# A helical minibinder against aspartyl-tRNA amidotransferase

The binder covered a mostly helical surface of aspartyl-tRNA amidotransferase from Chloroflexota. One part of this surface offered methionine, alanine and valine among long polar side chains. The other offered a tyrosine and a leucine, bordered by acidic residues and a loop arginine.

Target sequence, possibly a single domain of the protein: MSLKEQLRQDTIAASKMGDRKKRDALRMLQAAIKQVEVDDRVTLEDAGVLQVLTKQSKQRRESLAEYTKAGRHDLAEQEKYELEIIQPYLPQMMSREEIEALAAQAVADTGASSPKDMGKVMGKLMPQVKGKADGRLVNEVVRELLAG

Starting binder: QREREDAASDRAILILRRLQRAILRQLEPLQRQERRFIRQLSSSSSSSSSSSERRRYRAFRARLYRLVNLDAIVDDRLQRVEKRRRRRRRRRRR

A model of the two together, with the target as the first chain:
Amino acid sequence: MSLKEQLRQDTIAASKMGDRKKRDALRMLQAAIKQVEVDDRVTLEDAGVLQVLTKQSKQRRESLAEYTKAGRHDLAEQEKYELEIIQPYLPQMMSREEIEALAAQAVADTGASSPKDMGKVMGKLMPQVKGKADGRLVNEVVRELLAG
Amino acid sequence: QREREDAASDRAILILRRLQRAILRQLEPLQRQERRFIRQLSSSSSSSSSSSERRRYRAFRARLYRLVNLDAIVDDRLQRVEKRRRRRRRRRRR
Repeated sequence: MSLKEQLRQDTIAASKMGDRKKRDALRMLQAAIKQVEVDDRVTLEDAGVLQVLTKQSKQRRESLAEYTKAGRHDLAEQEKYELEIIQPYLPQMMSREEIEALAAQAVADTGASSPKDMGKVMGKLMPQVKGKADGRLVNEVVRELLAG
Repeated sequence: QREREDAASDRAILILRRLQRAILRQLEPLQRQERRFIRQLSSSSSSSSSSSERRRYRAFRARLYRLVNLDAIVDDRLQRVEKRRRRRRRRRRR
């Protein structure tokens, strides 16, 4: 089942349960997807849908951080809720342990031994983790491995 | 009777697509403006300004959600009309 259809079915389920807050949040995501499809005259596949959802998630995380910094917890709560609505549709992120395993293999495969070799390791590692792992965590893990 | 139904379906699809496009055109600037609005709200430190700003934000969100819900209704009708039309065409090919 496609992500678009999953979103559609979840929206119907929320409506049937009377969960208007969830229904409206899901409809907002569907509208963002439709906006891209109409503007570009395409039908988005799961990869394109994920790009839209990732952008929506990033915007909400930035707003959440801004509201939290300002002490506006009433507004932060709304952004946090919308992030929780988006999260199930995003790829499950790799754990630190999973990243460490792939990074250790990339270090071994490239013969990397120092921070100067970061680029070699990242070149081997990034295709395996792109879209599945937090880029900051990946960088942190590789730096730790190369520093000893 | 089938030809009249197909012609009615074609007209409905055209109208619904035009309506959906018009709704999305109104939605796009509001979705961009939401982030700017959030930034303005988080930078305010005055409590009285905060109360007025919360009222304005609620009004803005209400307008945004009305358009989102209207788009959902139009999209649902569009998909139903298109689905019925495809089913009729398949039966005719037989």

All structures and effects on binding described here were computed, and none was measured. Each variant was made from and compared with the best design so far, called the reference. All mutations were in the binder.

## Around the target's Lys34 and Arg72

D71W+K83E was predicted to bind far more tightly than the starting design and became the reference. On binder helix 2, Asp71 had formed a salt bridge with target Lys34, whereas Trp71 lay against target Gln30, Ala31 and Lys34. That lysine also gained packing from binder Gln20 and lost its salt bridge to binder Asp75. Position 83 had no lasting contact in either form, so surface burial by the indole ring was the likelier cause, although the mutations were not separated.

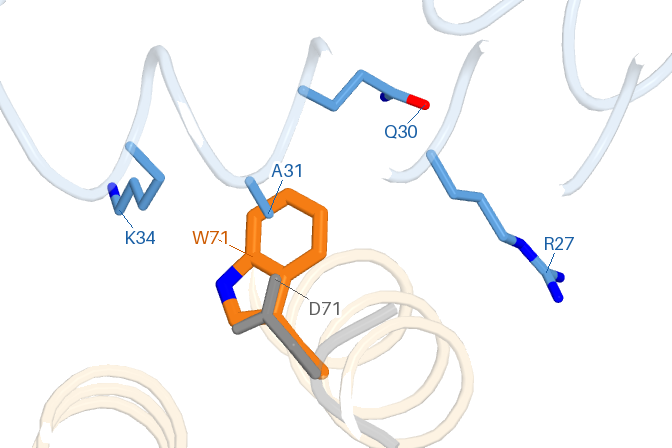
D71W beside target Arg27, Gln30, Ala31 and Lys34, with the old side chain gray, the new one orange and target residues blue. Dashes in these pictures mark polar contacts in a single prediction; the description keeps to bonds found in a majority of the models.

L41K+Y57R was predicted to be tolerated, without improving on the reference. On binder helix 1, Lys41 lost the backbone hydrogen bond that Leu41 had made to target Arg72. On helix 2, Tyr57 had only grazed target Gln78 and Glu79, while Arg57 rested on target Leu75. Binder Arg35 also reached target Gln59, so gains and losses may have cancelled.

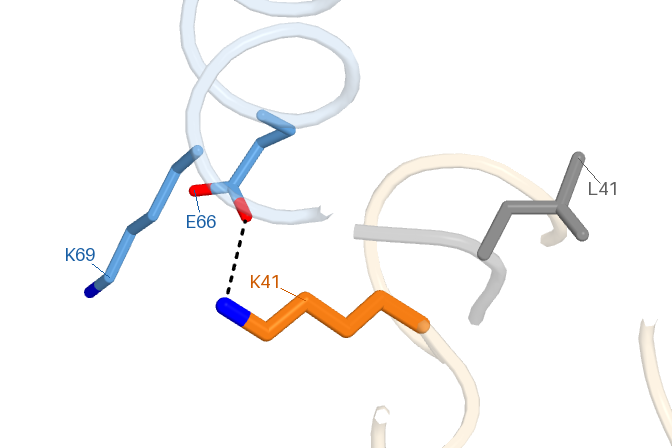
L41K near target Glu66 and Lys69, with the old binder laid onto the new pose.

D76N left predicted binding essentially unchanged and was not kept. Replacing the acid with an amide on helix 2 removed a salt bridge to target Arg8, which suggested that this charge pair contributed little.

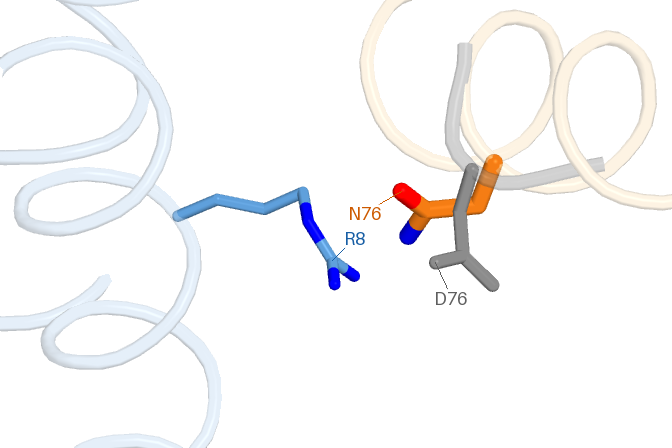
D76N with target Arg8.

L27F+R54S was computed to be favorable and was carried forward. On binder helix 1, Phe27 packed against target Ala31, which the leucine had scarcely reached. On helix 2, Ser54 exchanged the arginine's faint contact with target Asp74 for a hydrogen bond to target Arg72. Binder Glu53 also paired with that arginine, and binder Tyr57 hydrogen-bonded to target Glu79, while binder Ile38 left target Ser63. Either fuller packing or removal of a positive charge near the target's loop arginine could have helped.

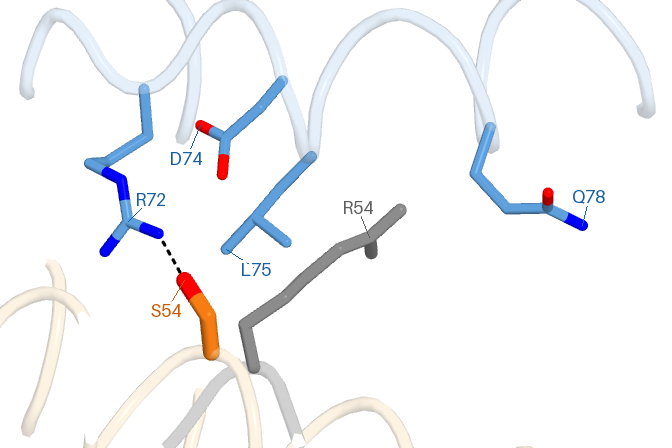
R54S among target Arg72, Asp74, Leu75 and Gln78.

## The target helix from Asp24 to Val38

L24H+N69L was predicted to be severely damaging and was discarded. Leu24, on binder helix 1, had covered target Gln35 and Val38 and made a backbone hydrogen bond to the glutamine. Asn69, on binder helix 2, had hydrogen-bonded to target Asp24 and Arg27. The variant could not be placed reliably on the target, so its contacts were unknown. A polar ring at a packing site and a leucine unable to make side-chain hydrogen bonds were both plausible causes.

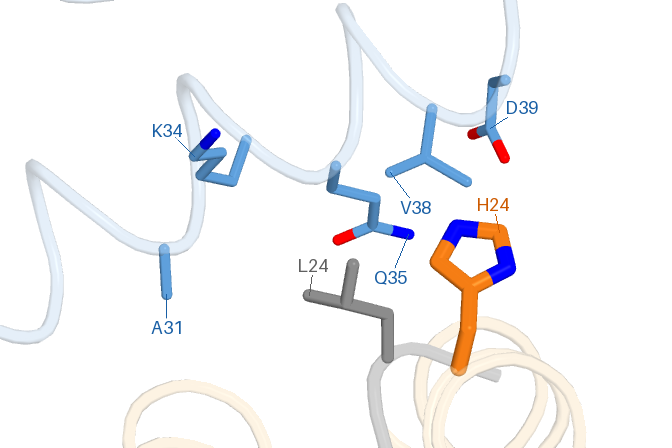
L24H with target Ala31, Lys34, Gln35, Val38 and Asp39.

With Y65W, the design was predicted to bind more weakly, and the tyrosine stayed. Tyr65, on binder helix 2, had lain against target Asp24 and Met28 and hydrogen-bonded to target Glu82. Tryptophan touched all of these and target Ala25, but lacked the hydrogen bond. Elsewhere, binder Leu41 gained contact with target Arg72. The larger ring may have fitted poorly despite its wider reach.

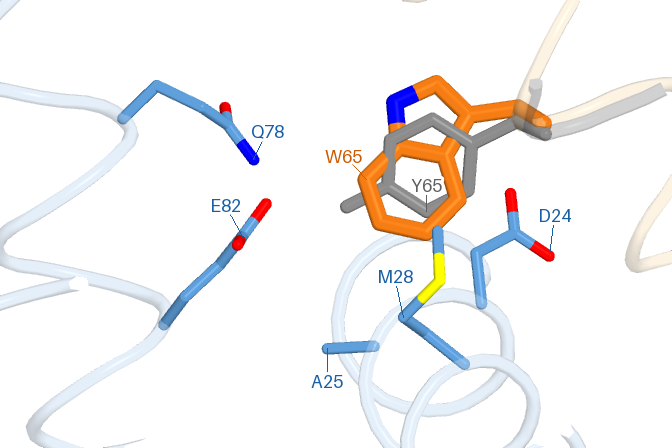
Y65W with target Asp24, Ala25, Met28, Gln78 and Glu82.

## The target's Tyr67 patch and its acidic border

L41V+A72Q was computed to be unfavorable and was set aside. Binder Val41 still met target Tyr67, and Gln72 on binder helix 2 met target Arg27 as the alanine had. Nearby, binder Asn69 lost its hydrogen bond to target Asp24. The longer glutamine may have disturbed that polar cluster, but an effect of valine, a poorer helix former than leucine, could not be excluded.

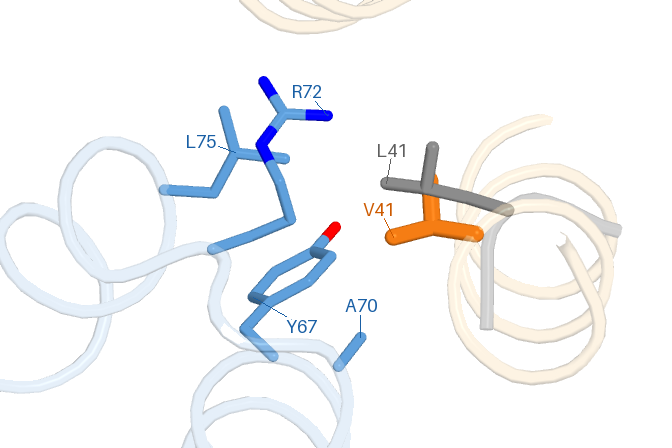
L41V beside target Tyr67, Ala70, Arg72 and Leu75.

Y57L was predicted to be advantageous and joined the reference. Leucine kept the packing against target Tyr67 and Leu75 while giving up the hydrogen bond to target Glu79. Binder Arg61 now formed a salt bridge with that glutamate, and binder Arg58 formed one with target Asp74. Binder Leu41 gained contact with target Arg72, and binder Leu64 eased away from target Met28. The smaller side chain may have covered the hydrophobic patch while leaving the arginines room to reach its acidic border.

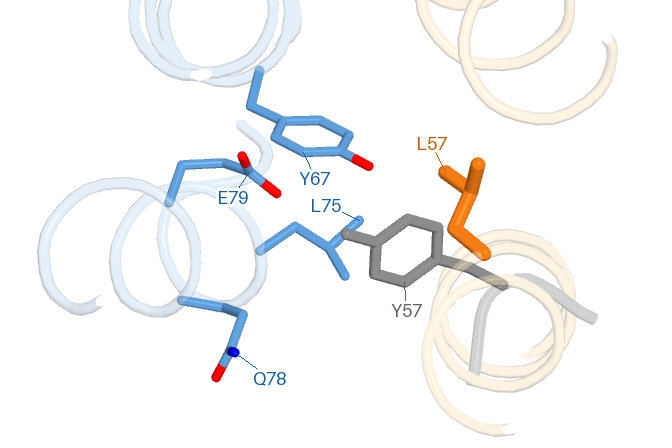
Y57L with target Tyr67, Leu75, Gln78 and Glu79.

E3S+Y65M was computed to be neutral and was not adopted. Position 3, on helix 1, made no stable target contact. Binder Met65 stayed on target Asp24 but lost the tyrosine's contact with target Met28 and its hydrogen bonds to target Gln78 and Glu82. Binder Leu64 returned to target Met28, perhaps compensating. Since those bonds could be spared, bulk seemed the better explanation for the earlier tryptophan result. Binder Asn69 also lost its bond to target Asp24 again, making that loss a doubtful explanation for L41V+A72Q.

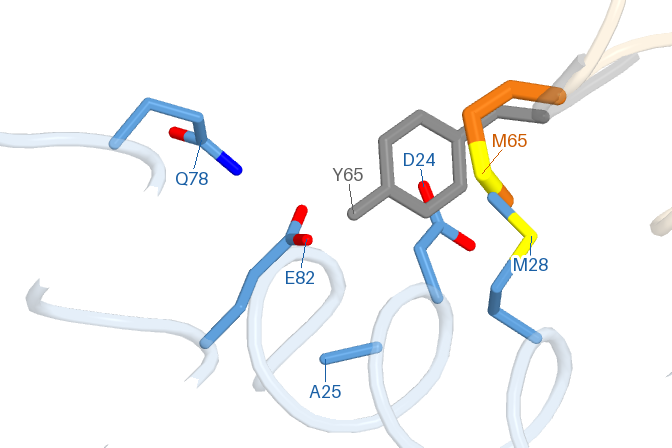
Y65M with target Asp24, Ala25, Met28, Gln78 and Glu82.

## The rim near the target's Arg8 and Lys34

Q79V made no clear difference to predicted binding, and the reference stood. The glutamine on helix 2 had no persistent partner, and valine only brushed target Arg8, probably burying too little surface to matter.

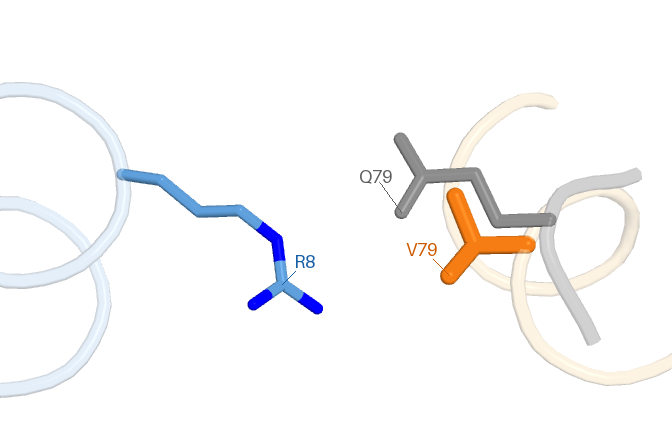
Q79V with target Arg8.

R2P+Q20E, both on helix 1, was predicted to be tolerated but was not retained. Position 2 stayed out of the interface. Binder Glu20 leaned on target Lys34 as the glutamine had, without forming a salt bridge despite the opposite charges. A backbone hydrogen bond from binder Leu24 to target Gln35 appeared, with no evident benefit.

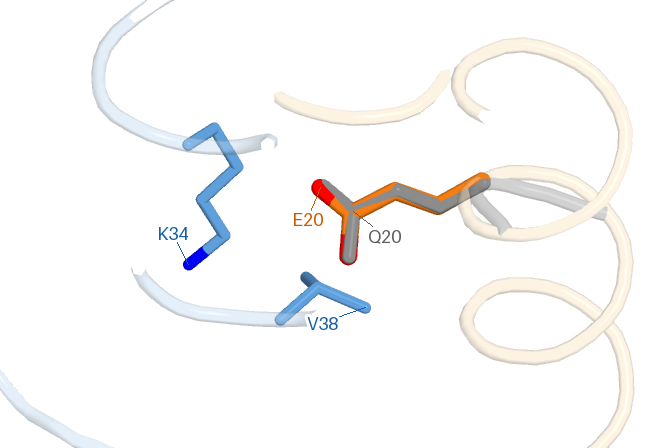
Q20E near target Lys34 and Val38.

## Packing around the target's Met28 and Tyr67

The I38L+L64I variant was predicted to bind far more weakly and was dropped. On binder helix 1, Ile38 had spanned target Glu66 and Tyr67, but Leu38 met only the tyrosine. Neighboring binder Leu41 lost its packing against target Tyr67 and Arg72. On binder helix 2, Ile64 made fuller contact with target Met28 than the leucine had. Both mutations only moved a side-chain branch, so shape appeared to matter. The lost contacts pointed toward position 38 without isolating it.

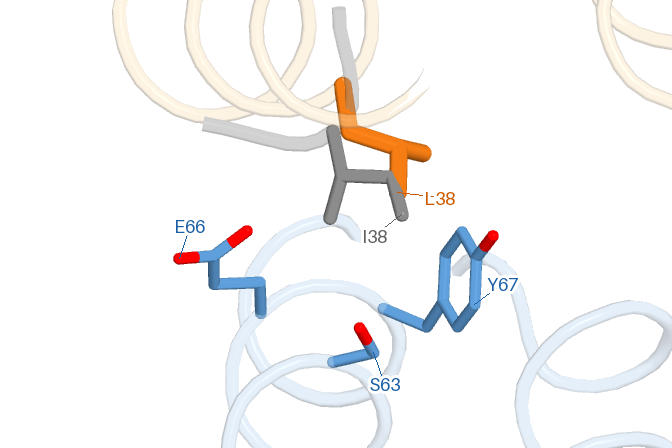
I38L with target Ser63, Glu66 and Tyr67.

Q1G+V68L was computed to be unfavorable and was not kept. The binder's first residue had no stable contact either way. On binder helix 2, Val68 had sat against target Arg27 and Met28, and leucine extended to target Asp24 as well. Farther away, binder Leu41 left target Arg72, and binder Ser54 and Arg58 both lost target Asp74, their partner in the current reference. The extra bulk may have shifted the binder enough to loosen that end.

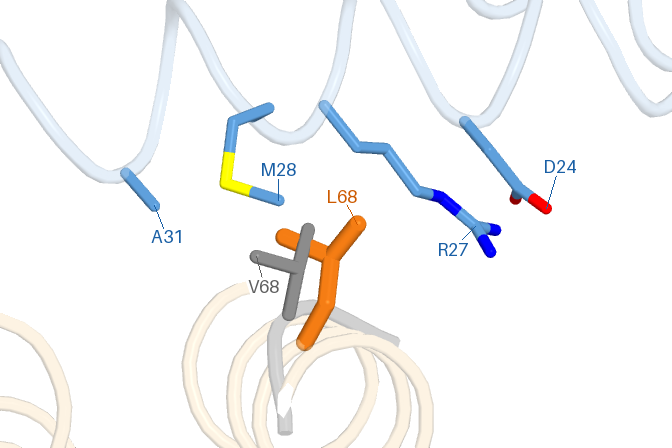
V68L with target Asp24, Arg27, Met28 and Ala31.

## The target's Arg72 loop and Ala31 face

For E53D+R58L, the computed effect was neutral, leaving the reference in place. The shorter binder Asp53 lost the salt bridge to target Arg72, and binder Leu58 traded the bridge to target Asp74 for packing against target Leu75. Binder Leu64 also closed onto target Met28. Either the new packing compensated or these salt bridges were worth little.

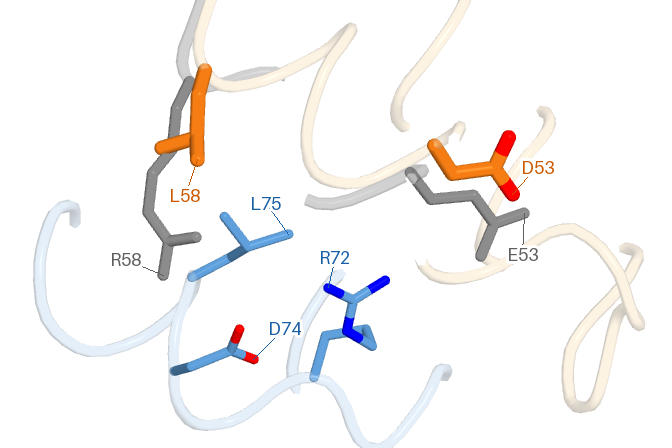
E53D+R58L with target Arg72, Asp74 and Leu75.

F27L, a return to the starting residue, was predicted to bind about as tightly as the reference, which kept its phenylalanine. Contact with target Ala31 became marginal, binder Leu41 left target Arg72, and binder Ser54 lost its bond to target Asp74. The ring's dispensability suggested that R54S had supplied most of the earlier joint gain, although the background now included Y57L.

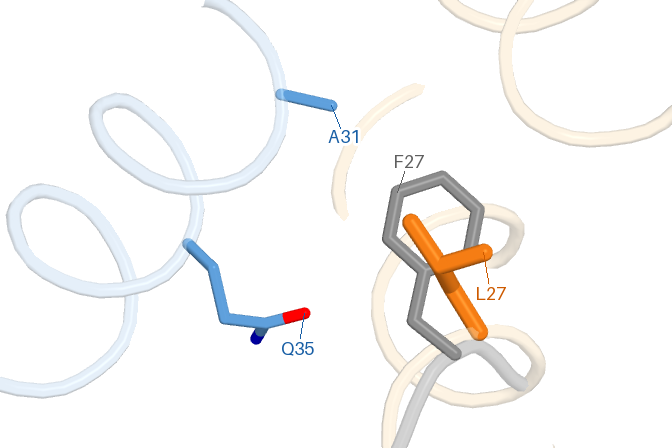
F27L beside target Ala31 and Gln35.

F27Y+L41F was predicted to be damaging and went no further. Binder Tyr27 lay on target Met28 instead of Ala31, while binder Phe41 kept the leucine's contacts with target Tyr67, Ala70 and Arg72. Binder Gln20, Glu53 and Ser54 lost their contacts with target Lys34, Arg72 and Asp74, respectively, and binder Glu28 approached the like-charged target Asp39. One or both larger side chains may have displaced the binder.

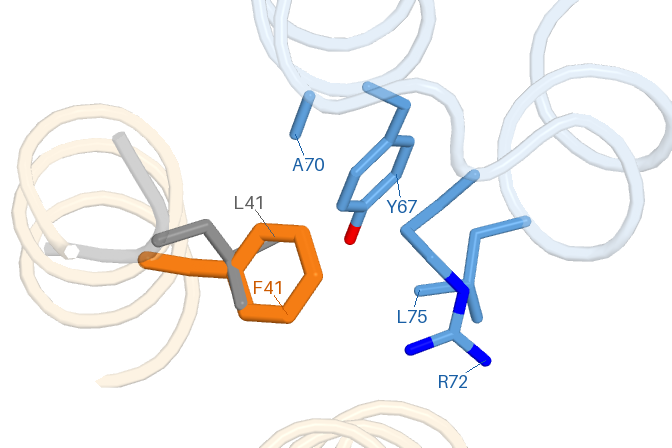
L41F with target Tyr67, Ala70, Arg72 and Leu75.

Weaker binding was predicted for F27W+I38L, so the reference was unchanged. Binder Trp27 spread beyond target Ala31 to Met28 and Ala32, but binder Gln20 came off target Lys34 and binder Leu24 off target Val38. As in the earlier I38L variant, position 38 lost target Glu66 and binder Leu41 lost target Tyr67. This repetition implicated I38L, though the tryptophan may have contributed.

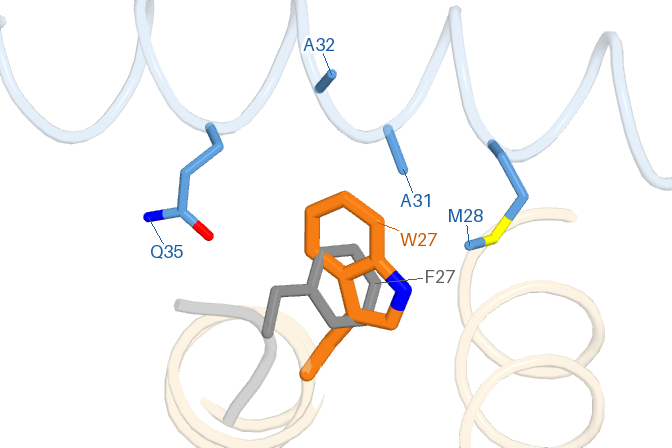
F27W with target Met28, Ala31, Ala32 and Gln35.

Q20E alone was computed to be neutral and was not adopted. Glutamate and glutamine both rested against target Lys34, in agreement with R2P+Q20E, so a negative charge here appeared to offer no advantage.

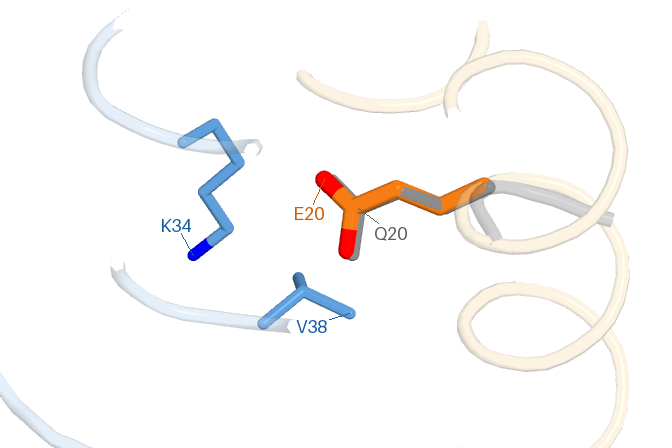
Q20E with target Lys34 and Val38.

## The whole interface

The best design carried L27F+R54S+Y57L+D71W+K83E. It had a confidently modelled interface and was predicted to bind far more tightly than the start.

Final binder: QREREDAASDRAILILRRLQRAILRQFEPLQRQERRFIRQLSSSSSSSSSSSESRRLRAFRARLYRLVNLWAIVDDRLQRVEERRRRRRRRRRR

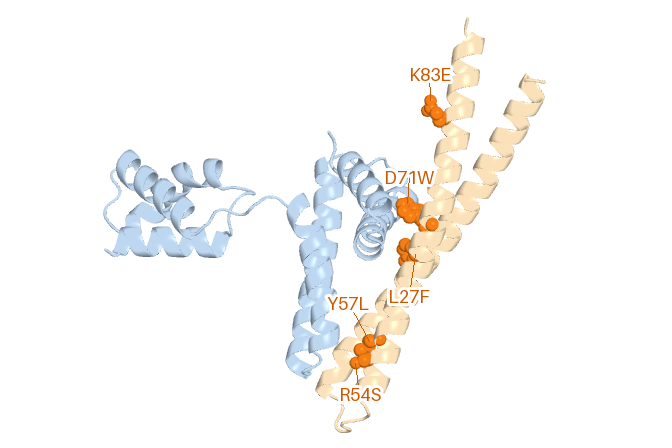
The final complex, with the target pale blue, the binder pale orange and side chains that differ from the start as orange spheres.

The predictions favored tryptophan at binder position 71, over target Gln30, Ala31 and Lys34. They also favored leucine at 57, against target Tyr67 and Leu75, and probably a small neutral residue at 54, near target Arg72. The supporting binder residues were best left as they began: hydrophobic Leu24 and Ile38, compact Val68 and Ala72, and hydrogen-bonding Asn69, although the evidence for each came from paired mutations. Binder position 65 accepted tyrosine or methionine, and position 27 phenylalanine or leucine.

The predictions disfavored tryptophan at 65 and, less certainly, leucine at 38, rings larger than phenylalanine at 27, and added bulk at 68 or 72. Salt bridges from binder positions 53, 58 and 76 appeared expendable. Overall, the modelled surface rewarded well-fitted hydrophobic side chains more than peripheral charge pairs or size alone.